The target is a bacterial nucleotidyltransferase domain-containing protein.

Target sequence: MAVSIAHYPVEELKKVISGIISKRLDIKRYRLFFFGSRGAAQGSYRSDIDIGIEGDNGIPYEVMYEIREDLENLPILYKLEIVDFKKVSPDFKKVALQNIEDIS

Starting nanobody, numbered sequentially along the chain: QVQLVESGGGVVQAGGSLRLSCAASGSISDVNFLAWYRQAPGNVRRLVAAIMIPYNYPNYEDSVRGRFTISRDNAENTVSLQMNSLKPEDTAIYYCNVYKFNFENGDIYTSWGQGTQVTVSS

Predicted complex (target, then binder):
């Protein structure tokens, strides 16, 4: 496992995240994954969880806004950040993809 | 739709304890999350503790870890928050919350109680 999410049952979190995103998108057309470094718990559980999503085309801003709102309303202690990998720089993508775990 | 009613709030001295209870009008066994939030005056409502269903693994905000315990009782359709070693900073309105995502149609259901005041005096 390349990404660690302390204090949560990861497979259940993947199901809920996938469910929220699939309300707005046909997720069969996208790769969903956790990326970036998850700090080990140190007495703080308020770290960002970075979600990458990538399809053939960039996601319209209004759709991403709705997804972000739905993710923000989850009763979880981590802040969920979602990033459209069709809209990031090549340098960002190169670094981010070094440590990923598939959601879907 | 599940209705939620909180109880157990009140005024307590620092170092004291309170137990909040949240009664649900229907089954809470098939939701995704059960949670307690709190809202101090002039602040946004913030998550304090949550249980992800069905595994009942509790998670706590840093400032309450080790002092607060969230639990549920499926037979009684209740969720509780045991609050020990209370501090003035714990003063807030505490809200019970249920969150359900319907995987069949994509609907998100949230339900909130009316809130119960907790006041911790120094």
């Amino acid at each position: 496992m390349a990404v660690s999410i302390a204090h949560y049952p990861v497979e259940e979190l993947k199901k809920v995240i996938s469910g929220i995103i699939s309300k707005r998108l046909d997720i069969k057309r996208y790769r969903l994954f956790f990326f970036g470094s998850r700090g080990a718990a140190q007495g703080s559980y308020r770290s960002d969880i970075d979600i990458g999503i990538e399809g053939d085309n960039g996601i319209p801003y209004e759709v991403m806004y709705e997804i972000r709102e739905d993710l923000e309303n989850l009763p979880i202690l981590y802040k969920l950040e979602i990033v459209d990998f069709k809209k990031v720089s090549p340098d960002f993508k190169k670094v981010a993809l070094q440590n990923i775990e598939d959601i879907s | 739709q599940v209705q939620l009613v909180e109880s157990g709030g009140g005024v307590v001295q620092a170092g004291g304890s309170l137990r909040l209870s949240c009664a649900a009008s229907g089954s809470i066994s098939d939701v995704n999350f059960l949670a307690w939030y709190r809202q101090a005056p002039g602040n946004v409502r913030r998550l304090v503790a949550a249980i992800m269903i069905p595994y009942n693994y509790p998670n706590y905000e840093d400032s309450v870890r080790g002092r607060f315990t969230i639990s549920r009782d499926n037979a009684e359709n209740t969720v509780s928050l045991q609050m020990n070693s209370l501090k003035p900073e714990d003063t807030a309105i505490y809200y019970c919350n249920v969150y359900k995502f319907n995987f069949e149609n994509g609907d998100i259901y949230t339900s909130w109680g009316q809130g119960t005041q907790v006041t911790v005096s120094s």

Nothing here is measured in an assay; all structures and effects on binding are model predictions.

In round 1, the binder with p.Tyr99Trp/p.Phe103Tyr is predicted to outbind the starting nanobody. In CDR3, Tyr99 rests on target Leu74 and Pro75; tryptophan keeps both and also reaches the helical residues Val16 and Ile20. Phe103 lies against target Lys15 and Gly19, whereas tyrosine only grazes that area. The larger indole plausibly helps by bridging nonpolar surfaces of loop and helix, although neither swap is tested alone. This variant becomes the working design.

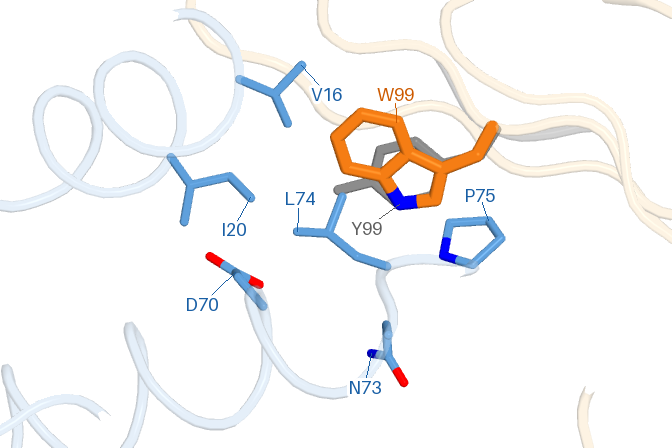
The p.Tyr99Trp swap, with the old side chain in gray, the new one in orange and target residues, including Val16, Ile20, Leu74 and Pro75, in blue. Here and below, any dashes link polar atoms that lie close in one sampled model; the text follows the consensus of the predictions, so the two can differ.

In round 2, p.Met52Leu/p.Tyr55Lys/p.Ile108Arg makes the predicted interaction weaker relative to the working design. In CDR2, Leu52 trades methionine's contact with target Leu13 for Tyr8, and Lys55 stays against target Pro9 and Glu12. Arg108 turns a packing contact with target Asp70 into a salt bridge, while binder Asn59 loses its hydrogen bond to the target His7 backbone. The new charge pair apparently does not offset the other changes, and the swaps are dropped.

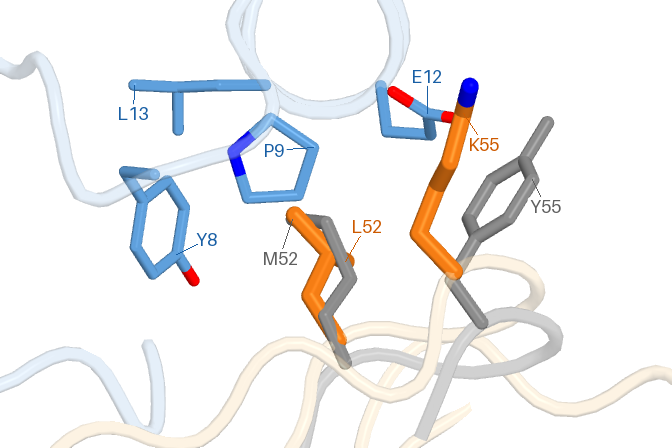
The p.Met52Leu/p.Tyr55Lys swaps beside target Tyr8, Pro9, Glu12 and Leu13.

In round 3, the interface with p.Ala35Ile/p.Met52Arg is predicted to be worse than that of the working design. Ile35 presses on target Pro75, which alanine only brushes. Arg52 gives up target Leu13 but forms a salt bridge with Glu12 and a hydrogen bond to the His7 backbone. However, the binder shifts, and its Trp99 leaves target Ile20. The bulkier side chains may gain local contacts at the expense of the overall fit. Neither is kept.

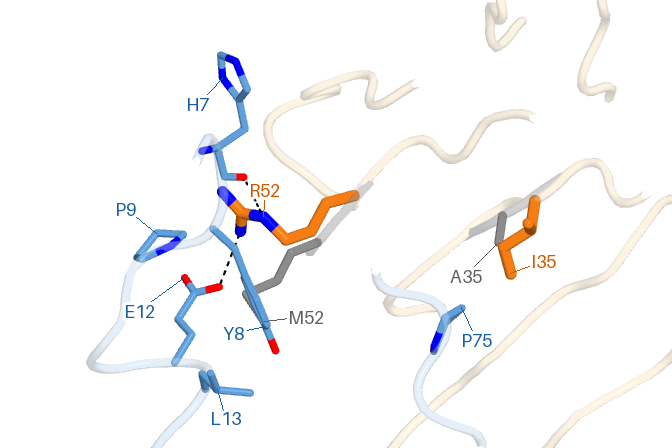
The p.Ala35Ile/p.Met52Arg swaps with target His7, Tyr8, Pro9, Glu12, Leu13 and Pro75.

In round 4, due to p.Phe33Val/p.Tyr55Glu/p.Asn59His, the modelled interaction is severely undermined. Beforehand, binder Phe33 covers target Leu74, Pro75 and Ile76, Tyr55 lies on target Pro9 and Glu12, and Asn59 bonds to the target His7 backbone. The variant cannot be placed reliably, so its contacts are unknown. Shrinking the aromatic side chain at 33 and setting an acid near target Glu12 are both possible causes. The working design stands.

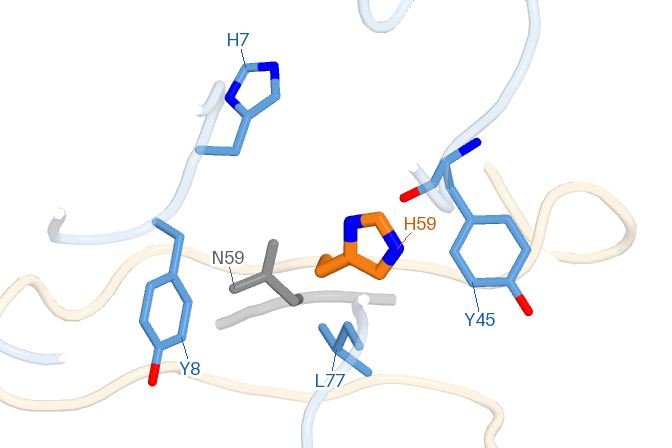
The p.Asn59His swap with target His7, Tyr8, Tyr45 and Leu77.

In round 5, the binder with p.Tyr57Leu/p.Phe101Lys is predicted to underperform the working design by a wide margin. Leu57 retains target His7 and Pro9 but loses Tyr8, and Lys101 retains target Gly19 but loses Ile20. Binder Ile108 also moves from target Asp70 to Ile20 and Lys23. Two rings disappear together, one replaced by a charge beside a nonpolar patch, and either loss could be responsible. Both swaps are discarded.

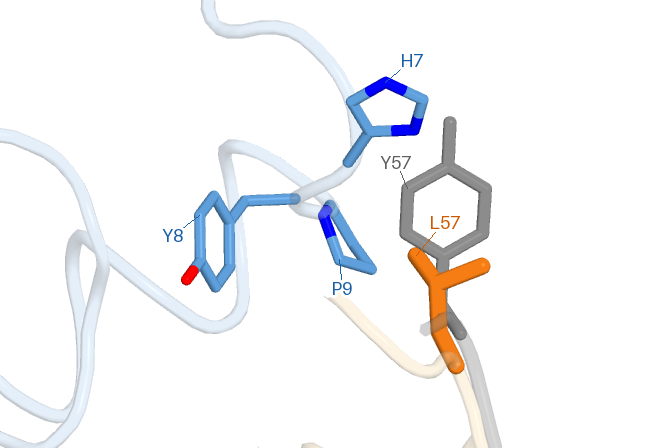
The p.Tyr57Leu swap next to target His7, Tyr8 and Pro9.

In round 6, p.Tyr57Pro/p.Asn59Ala/p.Ile108Leu weakens the computed interaction relative to the working design. Where Tyr57 spans target His7, Tyr8 and Pro9, proline only skims His7. Ala59 still meets target Tyr8, but its methyl group cannot hydrogen-bond to the His7 backbone, and Leu108 leaves target Asp70 without finding a stable partner. Thinner coverage at these sites probably explains the decline, and none of the swaps is retained.

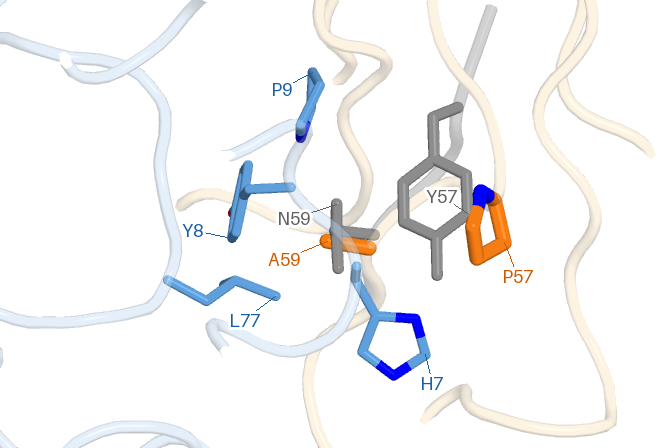
The p.Tyr57Pro/p.Asn59Ala swaps near target His7, Tyr8, Pro9 and Leu77.

In round 7, the predicted interface for p.Phe33Asp is far worse than that of the working design. The CDR1 phenyl ring normally sits on target Leu74, Pro75 and Ile76, and with aspartate no dependable binding arrangement emerges. A short carboxylate is costly to remove from water and offers little to nonpolar side chains. This single swap therefore suggests that Phe33 is a hydrophobic anchor, and it stays.

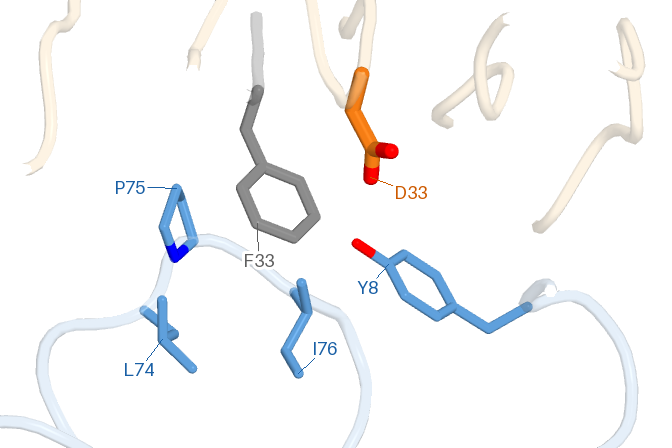
The p.Phe33Asp swap with target Tyr8, Leu74, Pro75 and Ile76.

In round 8, p.Phe101Tyr/p.Gly106Tyr leaves the predicted interaction essentially undisturbed. Tyr101 keeps target Gly19 but loses Ile20, while Tyr106 settles on target Ser22 in place of glycine's faint contact with Lys23. Binder Phe33, Ala50 and Ile108 pick up target Val16, Pro75 and Lys23, respectively. Gains and losses may cancel, or each may be minor. The working design is unchanged.

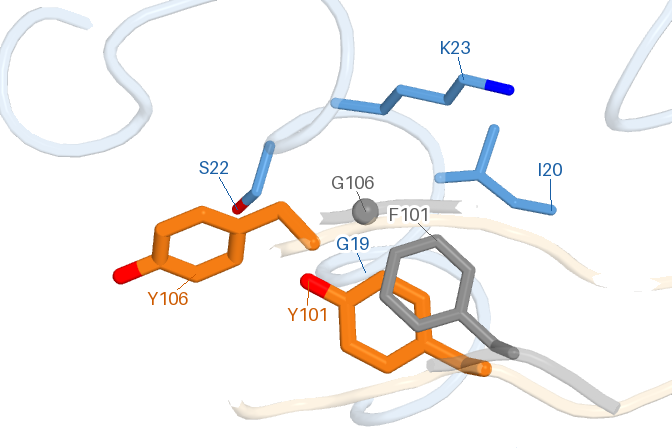
The p.Phe101Tyr/p.Gly106Tyr swaps along target Gly19, Ile20, Ser22 and Lys23.

In round 9, the binder with p.Ala35Ile/p.Trp99Gln/p.Phe101Ile is expected to underperform the working design. Gln99 holds only target Pro75, giving up Val16, Ile20 and Leu74. Ile101 now meets target Val16 and Ile20 instead of Gly19 and Ile20, and Ile35 closes on target Pro75. These aliphatic contacts seem an incomplete substitute for one broad ring system joining helix and loop. The swaps are set aside.

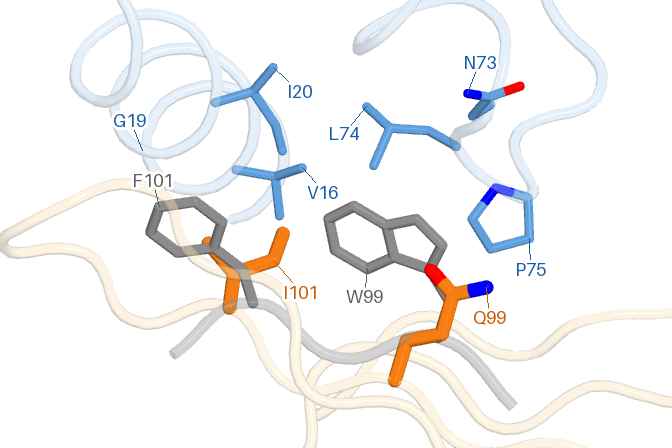
The p.Trp99Gln/p.Phe101Ile swaps among target Val16, Gly19, Ile20, Leu74 and Pro75.

In round 10, p.Gly106Leu makes the predicted interaction stronger relative to the working design. Glycine grazes target Lys23, and leucine only grazes Ser22 and Lys23, so direct contact explains little. Elsewhere, binder Phe33 gains target Val16, and binder Ala35 and Ala50 gain target Pro75, although Asn59 loses its bond to the target His7 backbone. Replacing a flexible glycine may steady CDR3 and seat the binder more closely. The swap is carried forward.

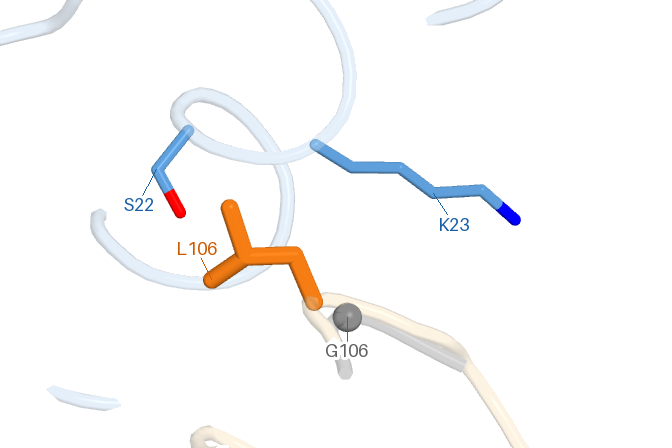
The p.Gly106Leu swap beside target Ser22 and Lys23.

In round 11, the interface with p.Pro54Ala/p.Lys100Arg/p.Thr110Ile is predicted to be better than that of the working design. Ala54 rests on target Glu12, which proline scarcely reaches, and Ile110 finds target Asn73 where threonine has no stable partner. Neither lysine nor arginine at 100 engages the target consistently. Binder Asn32 gains a hydrogen bond to target Glu12, and binder Tyr57 gains one to the target His7 backbone, while some packing on target Tyr8, Leu13 and Val16 is lost. Removing proline may let CDR2 adjust, but the contributions cannot be separated. All three swaps join the working design.

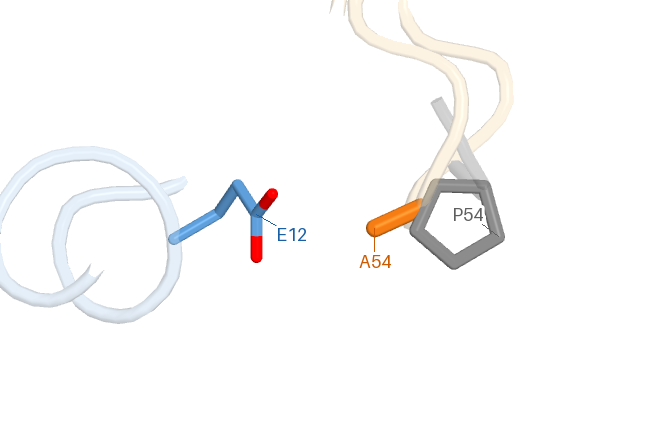
The p.Pro54Ala swap next to target Glu12.

In round 12, due to p.Tyr57Asp/p.Asn59Ser/p.Trp99Thr, the computed interaction is greatly undermined. Asp57 still touches target His7 but loses the backbone bond, Tyr8 and Pro9. Thr99 keeps only a trace of contact with target Pro75, and binder Phe33 loses target Val16 and Leu74. Ser59 moves from target Leu77 to His7 and Tyr8, hydrogen-bonding to the latter. Small polar groups appear unable to replace the two aromatic surfaces, and the variant is dropped.

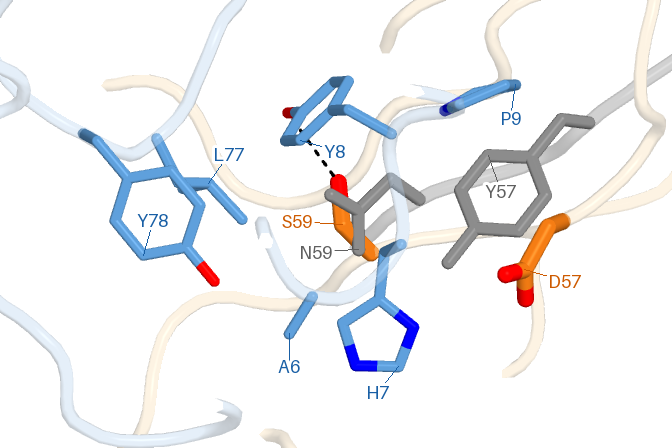
The p.Tyr57Asp/p.Asn59Ser swaps with target His7, Tyr8, Pro9 and Leu77.

In round 13, the binder with p.Asn97Ala/p.Tyr103Ala is predicted to fall far short of the working design. Asn97 only brushes target Pro75, and Tyr103 only skims target Lys15, Val16 and Gly19, yet the variant has no reliable placement. Such light contacts do not explain so large an effect. One or both side chains may support the shape of CDR3, and both are retained.

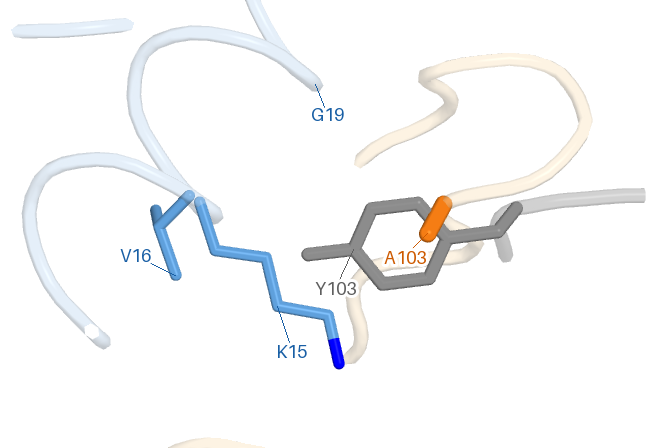
The p.Tyr103Ala swap, laid onto the working design's pose, with target Lys15, Val16 and Gly19.

In round 14, p.Tyr55Val makes the predicted interaction neither appreciably stronger nor weaker than in the working design. Valine keeps target Pro9 but no longer reaches Glu12, and binder Asn32 loses its hydrogen bond to that same glutamate. Neither the ring at 55 nor this bond therefore seems essential. With no advantage from valine, tyrosine stays.

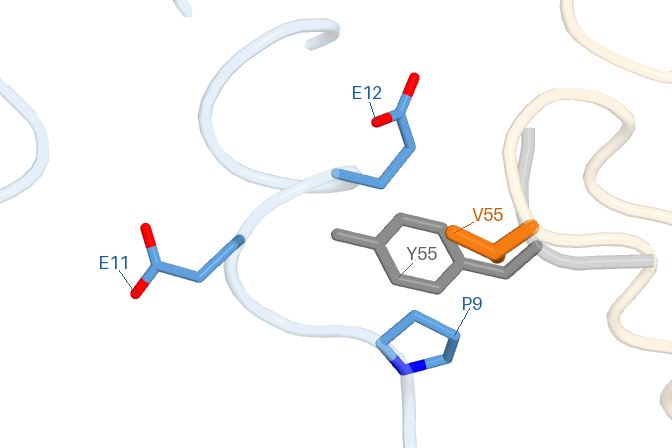
The p.Tyr55Val swap near target Pro9, Glu11 and Glu12.

In round 15, the modelled interface for p.Tyr55Met is about equal to that of the working design. Methionine lies on target Pro9 and Glu12 as tyrosine does, although binder Asn32 again loses its bond and binder Tyr57 no longer rests against target His7. A flexible nonpolar chain appears sufficient here, but the swap is not adopted.

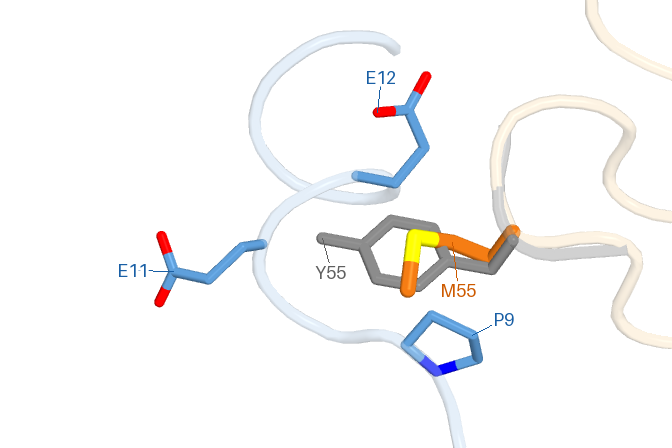
The p.Tyr55Met swap near target Pro9, Glu11 and Glu12.

In round 16, due to p.Tyr55Phe/p.Tyr57Phe/p.Trp99Tyr, the predicted interaction is undermined. Both phenylalanines preserve their packing partners, but Phe57 lacks the hydrogen bond to the target His7 backbone. Tyr99 keeps target Leu74 and Pro75 and adds Asn73, yet loses Val16 and Ile20. This mirrors round 1 and again suggests that the indole's reach matters, though the change at 57 may share the cost. The swaps are discarded.

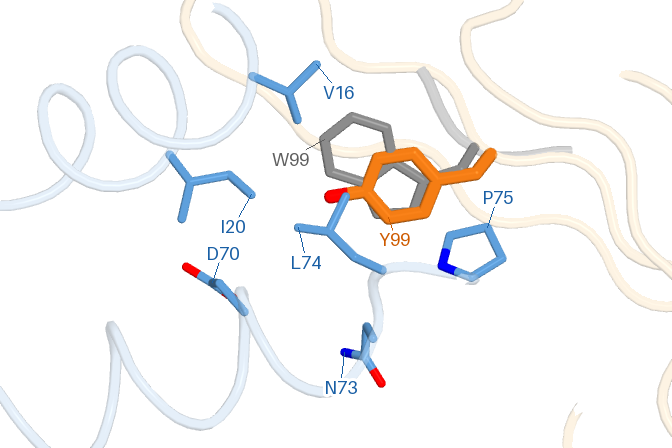
The p.Trp99Tyr swap among target Val16, Ile20, Asn73, Leu74 and Pro75.

In round 17, the binder with p.Asp107Thr is predicted to roughly match the working design. Asp107 forms a salt bridge with target Lys23, whereas threonine makes no lasting contact. The bridge seems to contribute little, perhaps because water competes for both charges. Aspartate remains.

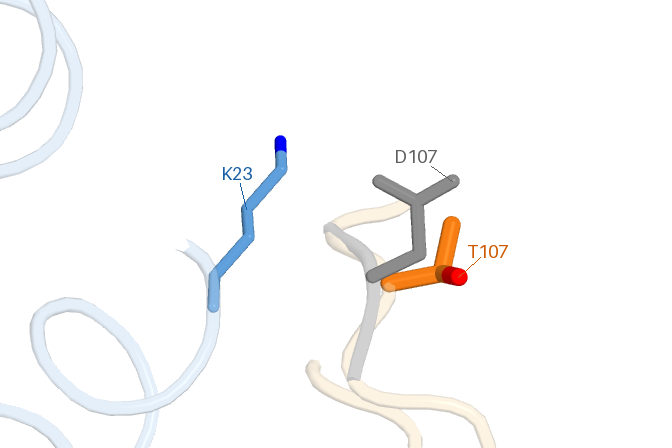
The p.Asp107Thr swap beside target Lys23.

The best design overall is the one reached in round 11, carrying p.Pro54Ala/p.Tyr99Trp/p.Lys100Arg/p.Phe103Tyr/p.Gly106Leu/p.Thr110Ile. Its interface is modelled with confidence and is predicted to be far better than that of the starting nanobody.

Final sequence: QVQLVESGGGVVQAGGSLRLSCAASGSISDVNFLAWYRQAPGNVRRLVAAIMIAYNYPNYEDSVRGRFTISRDNAENTVSLQMNSLKPEDTAIYYCNVWRFNYENLDIYISWGQGTQVTVSS

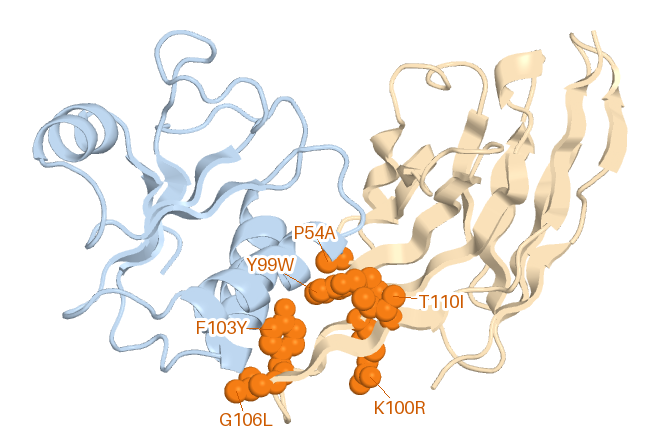
The final complex, with the target in pale blue, the binder in pale orange and side chains that differ from the start as orange spheres.

Against this target, the predictions favor broad nonpolar coverage of the Leu74 to Leu77 loop and the helical residues Val16 and Ile20. Binder Phe33 and Trp99 bridge these surfaces with large aromatic side chains, while framework Tyr37 and Leu47 rest on the loop. Binder Tyr57 covers target His7 to Pro9 and adds a backbone hydrogen bond; every variant replacing it fares worse, though always alongside other swaps. Leucine is favored over glycine at binder position 106, and Ala54, Arg100 and Ile110 are favored as a set. Position 55 tolerates valine or methionine, and position 107 does not need its charge.

The predictions argue against an acid at binder position 33, smaller or polar replacements at 57 and 99, and trimming Asn97 and Tyr103 together. Variants that trade binder Met52 or Ile108 for a salt-bridging arginine also fare worse, so preserving hydrophobic packing appears more valuable here than adding charge pairs.